Interviewer: The target is the HTH-type transcriptional regulator SarZ: MERRNQPIGFMVKQINNVFEKDLNEKLRTIGITSSQCAVLDYLFHTSKDEVNQRDVERHLSLKNPTVTGILKRLDEKGFILCVPNAVDKRRKNIYLTEKAYDIQRRMETDRKKMDRNLTRGMKKKEIEALVKGLEKMLYNIAEP

The starting nanobody, numbered sequentially along its chain, is: EVQLVESGGGLVQAGGSLRLSCVASGITISDDRMAWYRQPPGNERDWVATIVEDSTALADSVKGRFTVSRDNAKNTLYLQMNSLEPEDTATYYCWDRKAKIWGQGTLVTVSS

Folding the sequences together gives this model.
Amino acid sequence: MERRNQPIGFMVKQINNVFEKDLNEKLRTIGITSSQCAVLDYLFHTSKDEVNQRDVERHLSLKNPTVTGILKRLDEKGFILCVPNAVDKRRKNIYLTEKAYDIQRRMETDRKKMDRNLTRGMKKKEIEALVKGLEKMLYNIAEP
Amino acid sequence: EVQLVESGGGLVQAGGSLRLSCVASGITISDDRMAWYRQPPGNERDWVATIVEDSTALADSVKGRFTVSRDNAKNTLYLQMNSLEPEDTATYYCWDRKAKIWGQGTLVTVSS
């Protein structure tokens, strides 16, 4: 029986396409865009006590009108609150609502399930070798 | 030691109003991010509202009918529910994000 040999890069692309399709389907179900998701992701993972619009602009390298539109949509959908700053009431701090935290928990659970399915049937040593190989591949291509 | 206790639930006819209270003890809630949730019979808890300082966000299903407020002197969070509908029937819970605690809940039953 002949084997099909595929380049490693093509196999990585095929796996990534499956992950992207799954992510896009989940975002569509939740009713948010990929850019809105990126802003929420920043808010979930930032260590800053108070986040304002300028912080979002800098982190995502986006211009003010673009971020303003994204924040307006997230606010309308109930994912964030804009709260006047205690020191300067003209500034507004951005907070996640519990709606956003609930969705993050569900997505994290789904991500973990997908990751387990990805390596189903692999032994622990096989997974460790795969991880090391992927890390080296990332290192090799990070210096174009 | 640290508790949230909801009260004010009961039986009410459709179109009526109720005011729920969530009294905190063992913590001060004045700056906390807090929320109301509800759990309809046989279903999972659904988010109802979030409050941070004086700013509030409400679920679409209750916008225009429910209001969230806080009395820092009484260490109490409120949910004012107007124009109640049978689908609002649920056990209502308050949640404090900082302390990561729930209250025990108060049952609201809306009859047609």

Designer: Every structure and outcome here is a computational prediction, with no laboratory measurement behind it.

Interviewer: The first round is R97K, in the binder's CDR3. What happens?

Designer: Predicted binding is greatly reduced. Arg97 forms a salt bridge with the target's Glu98 and rests against its Tyr101, although it also lies near the like-charged target Arg105. With lysine, the nanobody cannot be placed reliably. The charge is the same, so arginine's reach and flat guanidinium group probably matter.

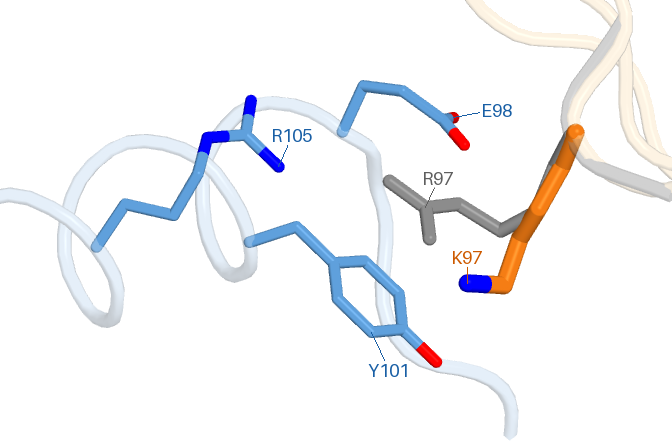
R97K laid onto the earlier pose near target Glu98, Tyr101 and Arg105, with the old side chain gray, the new one orange and target residues blue. The close-ups each come from a single predicted structure, whose polar contacts are dashed; the text goes by what most predictions agree on, which may be fewer bonds.

Interviewer: What about E53Q, in CDR2?

Designer: It improves predicted binding, and this variant becomes the incumbent. Glutamate and glutamine both lie against the target's Val83, so the contacts don't explain the gain. A neutral amide may be easier to hold beside a hydrophobic residue than a charged carboxylate.

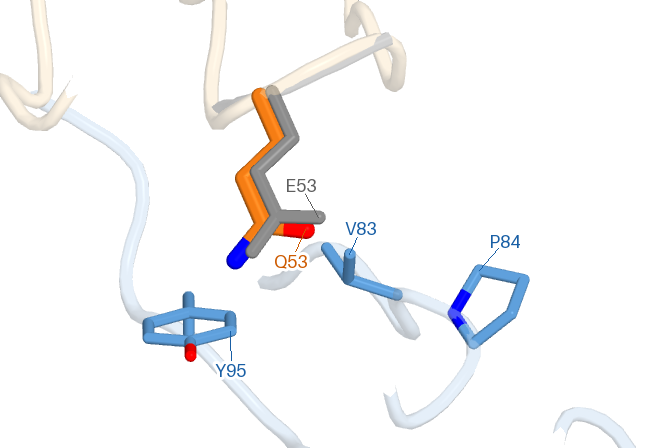
E53Q with target Val83, Pro84 and Tyr95.

Interviewer: How does R33Q fare, in CDR1?

Designer: Predicted binding is sharply reduced. In the incumbent, Arg33 leans on the target's Tyr95 and hydrogen bonds to its Tyr101 and the backbone of its Leu96. Glutamine yields no dependable complex. In this background, the shorter, neutral side chain apparently cannot make up for those contacts.

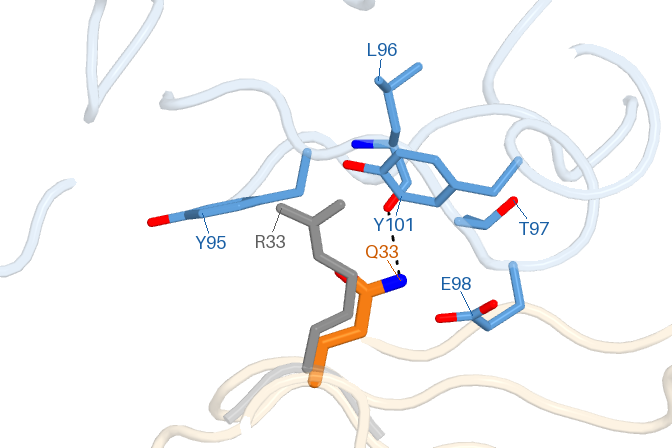
R33Q with target Tyr95, Leu96, Glu98 and Tyr101.

Interviewer: And R33W together with V52M, in CDR2?

Designer: The pair greatly reduces predicted binding and leaves the binding mode uncertain. Tryptophan may be unable to reproduce Arg33's hydrogen bonds, while methionine may fit poorly where Val52 nestles against the target's strand residues Leu81, Val83 and Tyr95. Either substitution, or both, could be responsible.

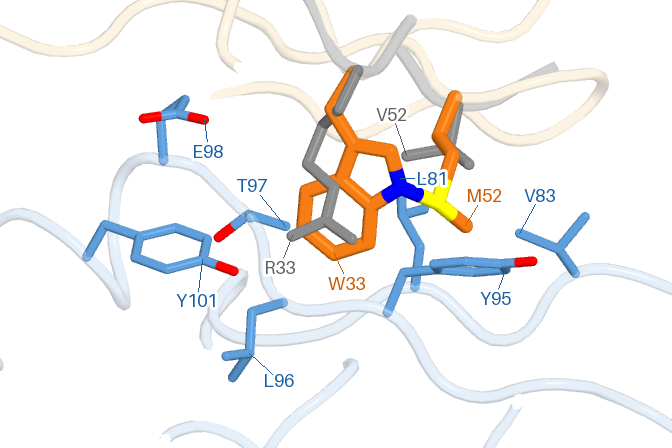
R33W and V52M laid onto the earlier pose, with target Leu81, Val83, Tyr95, Leu96 and Tyr101.

Interviewer: What does T50I do, in CDR2?

Designer: Predicted binding is much reduced. Thr50 sits against the target's Thr97 and hydrogen bonds to the backbone of its Glu98. Isoleucine keeps the branched shape but is larger and has no hydroxyl. Leaving that backbone group without its partner may be why no convincing arrangement emerges.

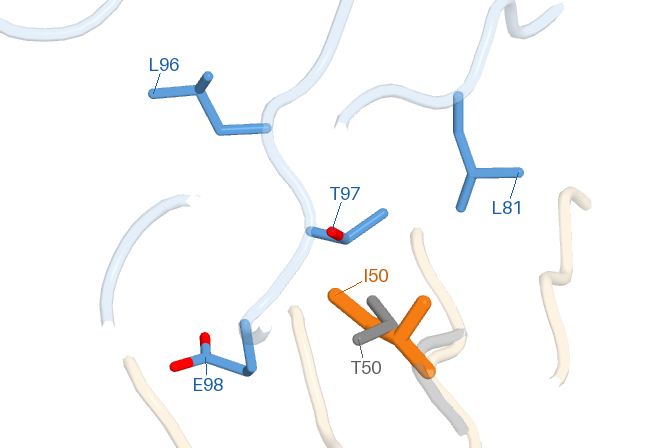
T50I laid onto the earlier pose, with target Leu81, Leu96, Thr97 and Glu98.

Interviewer: How about S55M, also in CDR2?

Designer: That strongly reduces predicted binding. Ser55 only grazes the target strand from Leu81 to Pro84, and with methionine the nanobody has no well-defined position. Such light contacts don't explain so large a loss, though a long, flexible side chain may be awkward here.

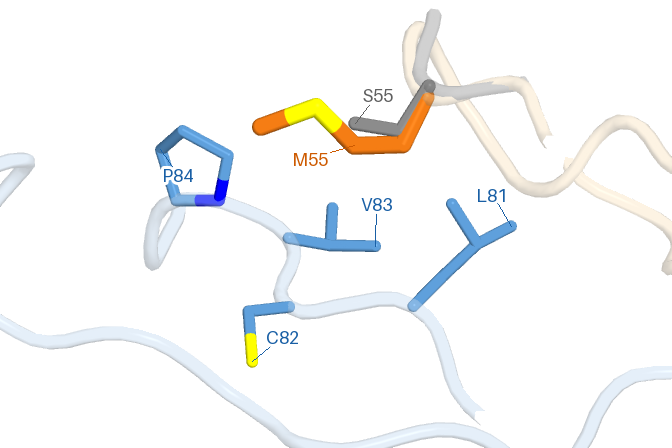
S55M laid onto the earlier pose, with target Leu81, Cys82, Val83 and Pro84.

Interviewer: And S55F, at the same position?

Designer: Predicted binding is improved, so the incumbent now carries E53Q and S55F. Where serine skims the strand, phenylalanine settles against the target's Val83 and Pro84. Methionine is hydrophobic too, which suggests that the benefit comes from the shape of a flat, rigid ring on this nonpolar patch.

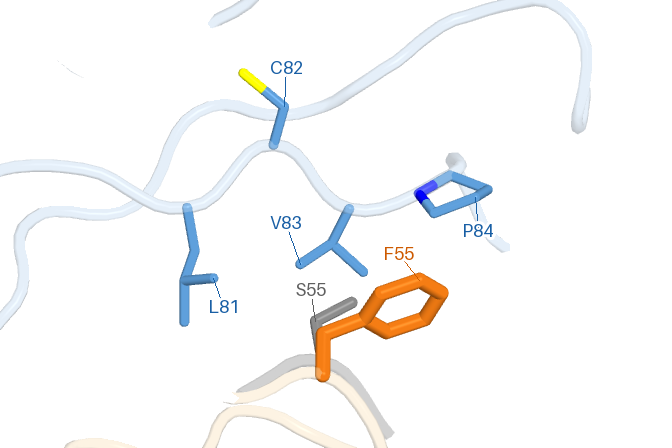
S55F with target Leu81, Cys82, Val83 and Pro84.

Interviewer: What comes of V52L?

Designer: Predicted binding is reduced. Val52 touches the target's Leu81, Val83 and Tyr95, whereas leucine keeps only Tyr95. Valine is compact and branches close to the backbone, which probably fits this surface better. A larger hydrophobic side chain need not make more contact.

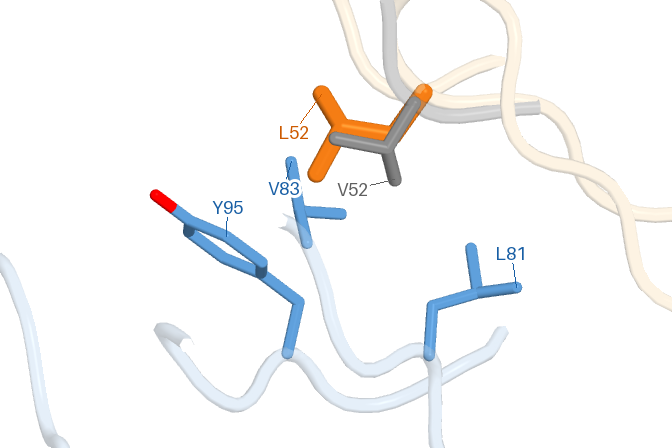
V52L with target Leu81, Val83 and Tyr95.

Interviewer: What is the effect of A99R, in CDR3?

Designer: It reduces predicted binding. Neither alanine nor arginine makes lasting contact with the target, but elsewhere the binder's Thr50 loses its hydrogen bond to the side chain of target Glu98. The effect seems indirect, perhaps through a shift in the loop or in how the nanobody sits.

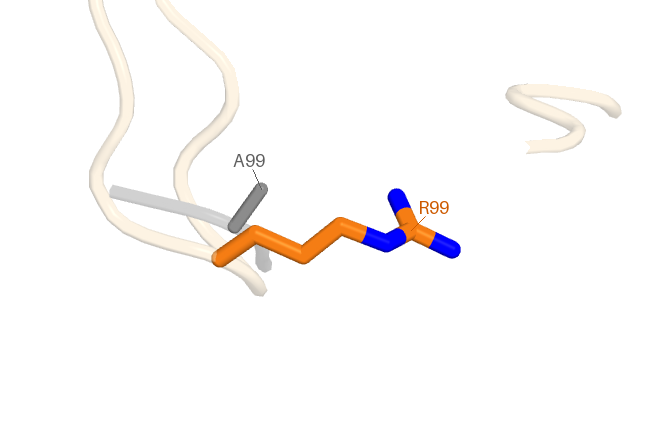
A99R, with no target residue near enough to be drawn.

Interviewer: This round combines A57L in CDR2 with R97F in CDR3. How does it go?

Designer: Predicted binding is greatly reduced, and no reliable complex appears. Ala57 lies against the target's Leu81, where leucine might be crowded. Phenylalanine cannot replace Arg97's salt bridge to target Glu98. The R97K result makes that a plausible cause, but this round cannot separate the substitutions.

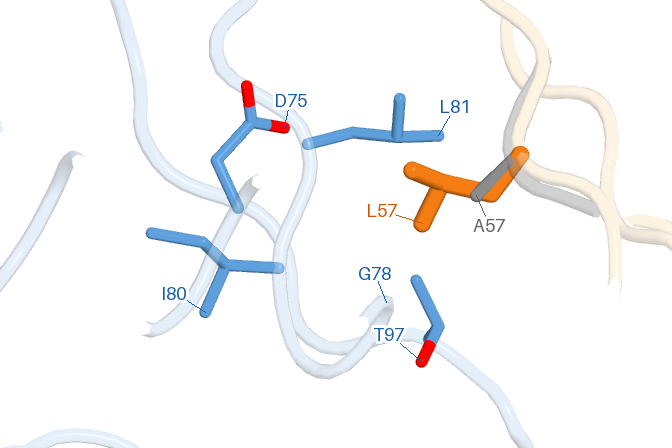
A57L laid onto the earlier pose, with target Asp75, Gly78, Ile80, Leu81 and Thr97.

Interviewer: What about W95R, in CDR3?

Designer: Here predicted binding is sharply reduced. Trp95 lies against the target's Glu98, and with arginine the docking becomes uncertain. Although arginine could in principle pair with glutamate, the binder's Arg97 already does so. The substitution probably sacrifices a broad aromatic surface while crowding positive charges together.

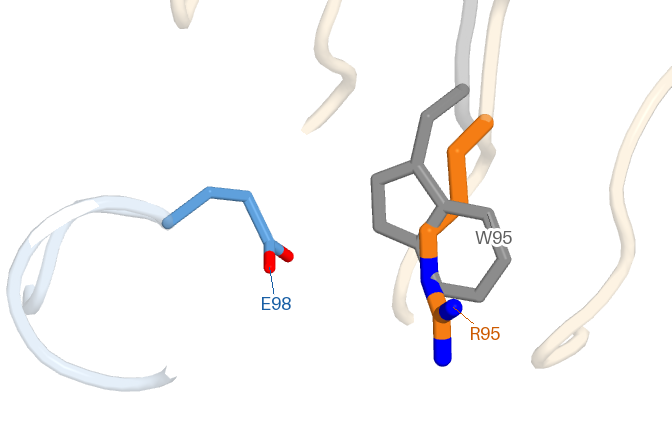
W95R with target Glu98.

Interviewer: How does V52F turn out?

Designer: It greatly reduces predicted binding. Like leucine, phenylalanine keeps the target's Tyr95 and loses its Leu81 and Val83. The binder's Trp95 gains a hydrogen bond to target Glu98, while its Thr50 loses one to the same residue. That suggests the bulky ring shifts the interface, at a cost the new bond does not repay.

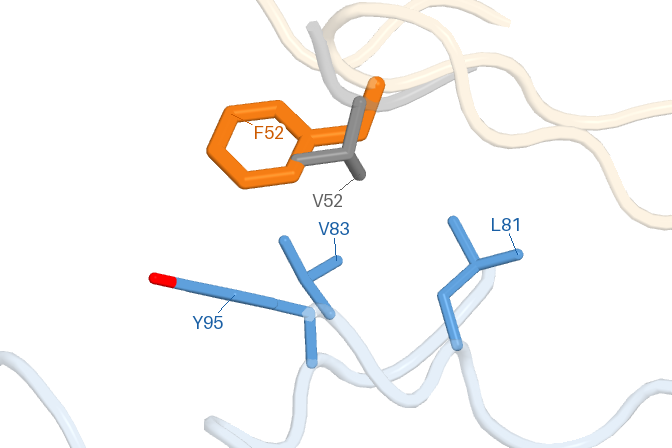
V52F with target Leu81, Val83 and Tyr95.

Interviewer: And R33K?

Designer: Predicted binding is much reduced. In the incumbent, Arg33 contacts the target's Tyr95 and Glu98 and hydrogen bonds to its Leu96 backbone and Tyr101. Lysine gives no trustworthy placement. Positive charge alone seems insufficient, perhaps because a single amino group cannot span those partners.

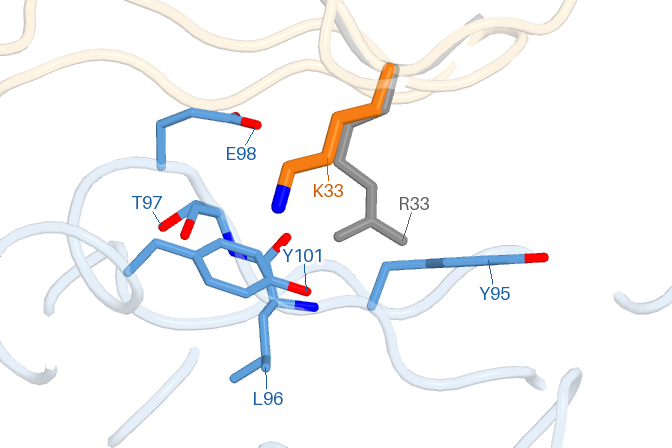
R33K laid onto the earlier pose, with target Tyr95, Leu96, Glu98 and Tyr101.

Interviewer: What happens with T50L?

Designer: This substitution strongly reduces predicted binding. Thr50 here hydrogen bonds to both the backbone and side chain of target Glu98, while touching the neighbouring Thr97. Leucine's side chain can make neither bond, and the complex is left poorly defined. Together with T50I, this points to a need for a small side chain with a hydroxyl.

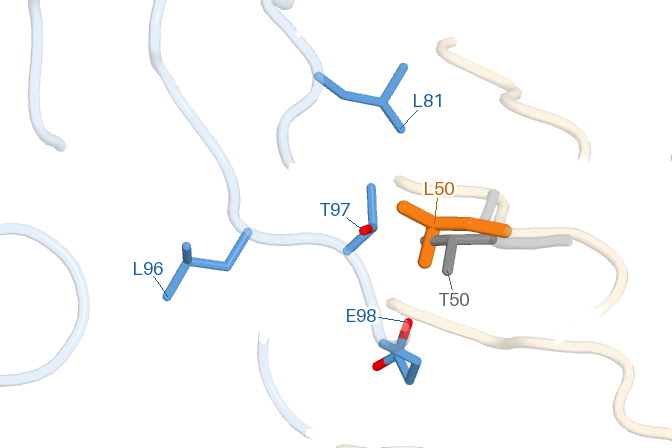
T50L laid onto the earlier pose, with target Leu81, Leu96, Thr97 and Glu98.

Interviewer: How do D31N and R33Q fare together, in CDR1?

Designer: Predicted binding is improved, and both join the incumbent. Binder position 31 has no persistent target contact as either aspartate or asparagine. Gln33 gives up arginine's contacts with the target's Tyr95 and Tyr101, but keeps the bond to its Leu96 backbone, stays against its Glu98 and adds a hydrogen bond to that glutamate.

R33Q alone greatly reduces predicted binding in the earlier design, which lacks both Asn31 and Phe55. Removing the charge at position 31 may help the loop settle, or Phe55 may steady the complex enough for glutamine to work. Neither substitution in this round can take the credit alone.

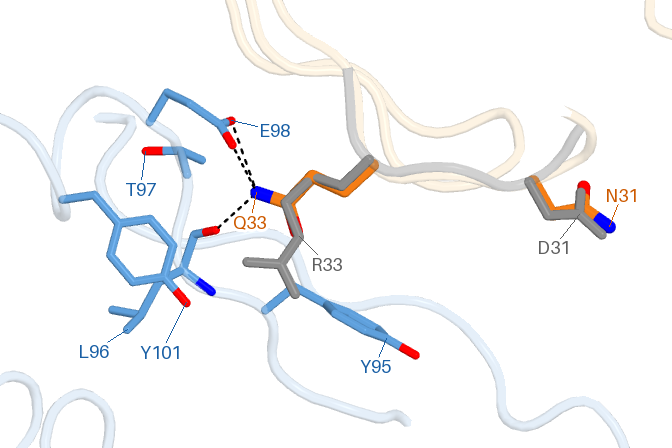
R33Q and D31N with target Tyr95, Leu96, Glu98 and Tyr101.

Interviewer: What does R97S do?

Designer: Predicted binding is greatly reduced. Serine is uncharged and probably too short to replace either Arg97's salt bridge with target Glu98 or its contact with target Tyr101. The nanobody finds no clear position, and the incumbent stands.

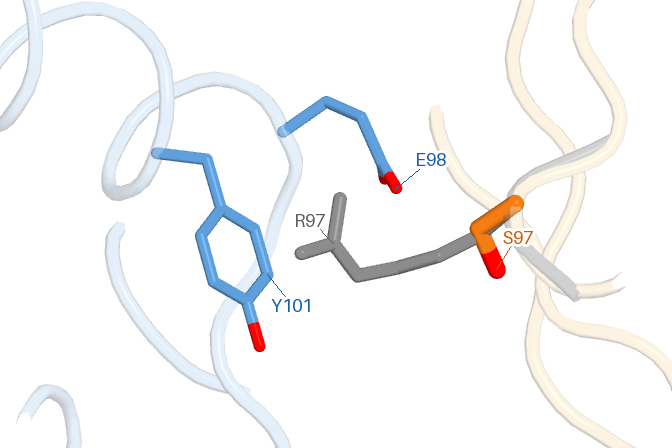
R97S laid onto the earlier pose, with target Glu98 and Tyr101.

Interviewer: Which design is best overall?

Designer: The one carrying D31N, R33Q, E53Q and S55F. Its predicted binding is greatly improved over the start, with moderate confidence in the modelled interface. Its sequence is: EVQLVESGGGLVQAGGSLRLSCVASGITISNDQMAWYRQPPGNERDWVATIVQDFTALADSVKGRFTVSRDNAKNTLYLQMNSLEPEDTATYYCWDRKAKIWGQGTLVTVSS

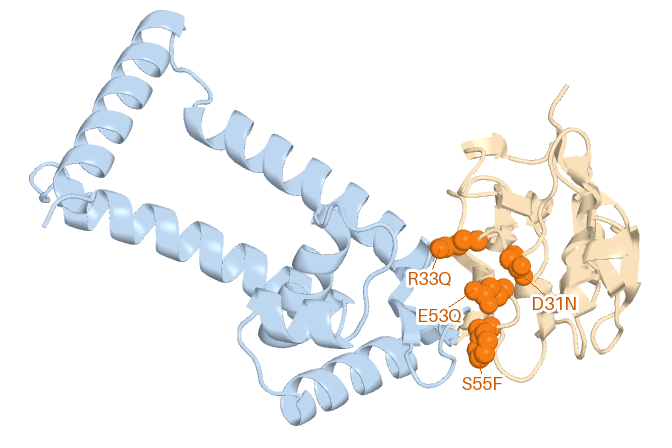
The whole final complex, with the target pale blue, the binder pale orange and the side chains changed by D31N, R33Q, E53Q and S55F as orange spheres.

Interviewer: So what does this target want from a binder?

Designer: The predictions favor surrounding the target's helical Glu98. The binder supplies a salt bridge from Arg97, hydrogen bonds from the small Thr50 and an aromatic face from Trp95. Its Ala35, Tyr37 and Trp47 also line that glutamate, with Tyr37 bonding to target Asp102 and Trp47 touching target Lys99, though these positions are untested. Binder position 33 appears to need a hydrogen bond donor that reaches the target's Leu96 backbone: arginine, or glutamine in the background with Asn31 and Phe55.

Along the target's strands, the predictions favor a closely fitted, uncharged CDR2, with compact Val52, neutral Gln53 and aromatic Phe55, while Ala57 rests on target Leu81. They disfavor larger side chains at binder position 52, methionine at 55, bulkier hydrophobic residues at 50, lysine at 33, arginine at 95 or 99, and giving up Arg97, even for lysine.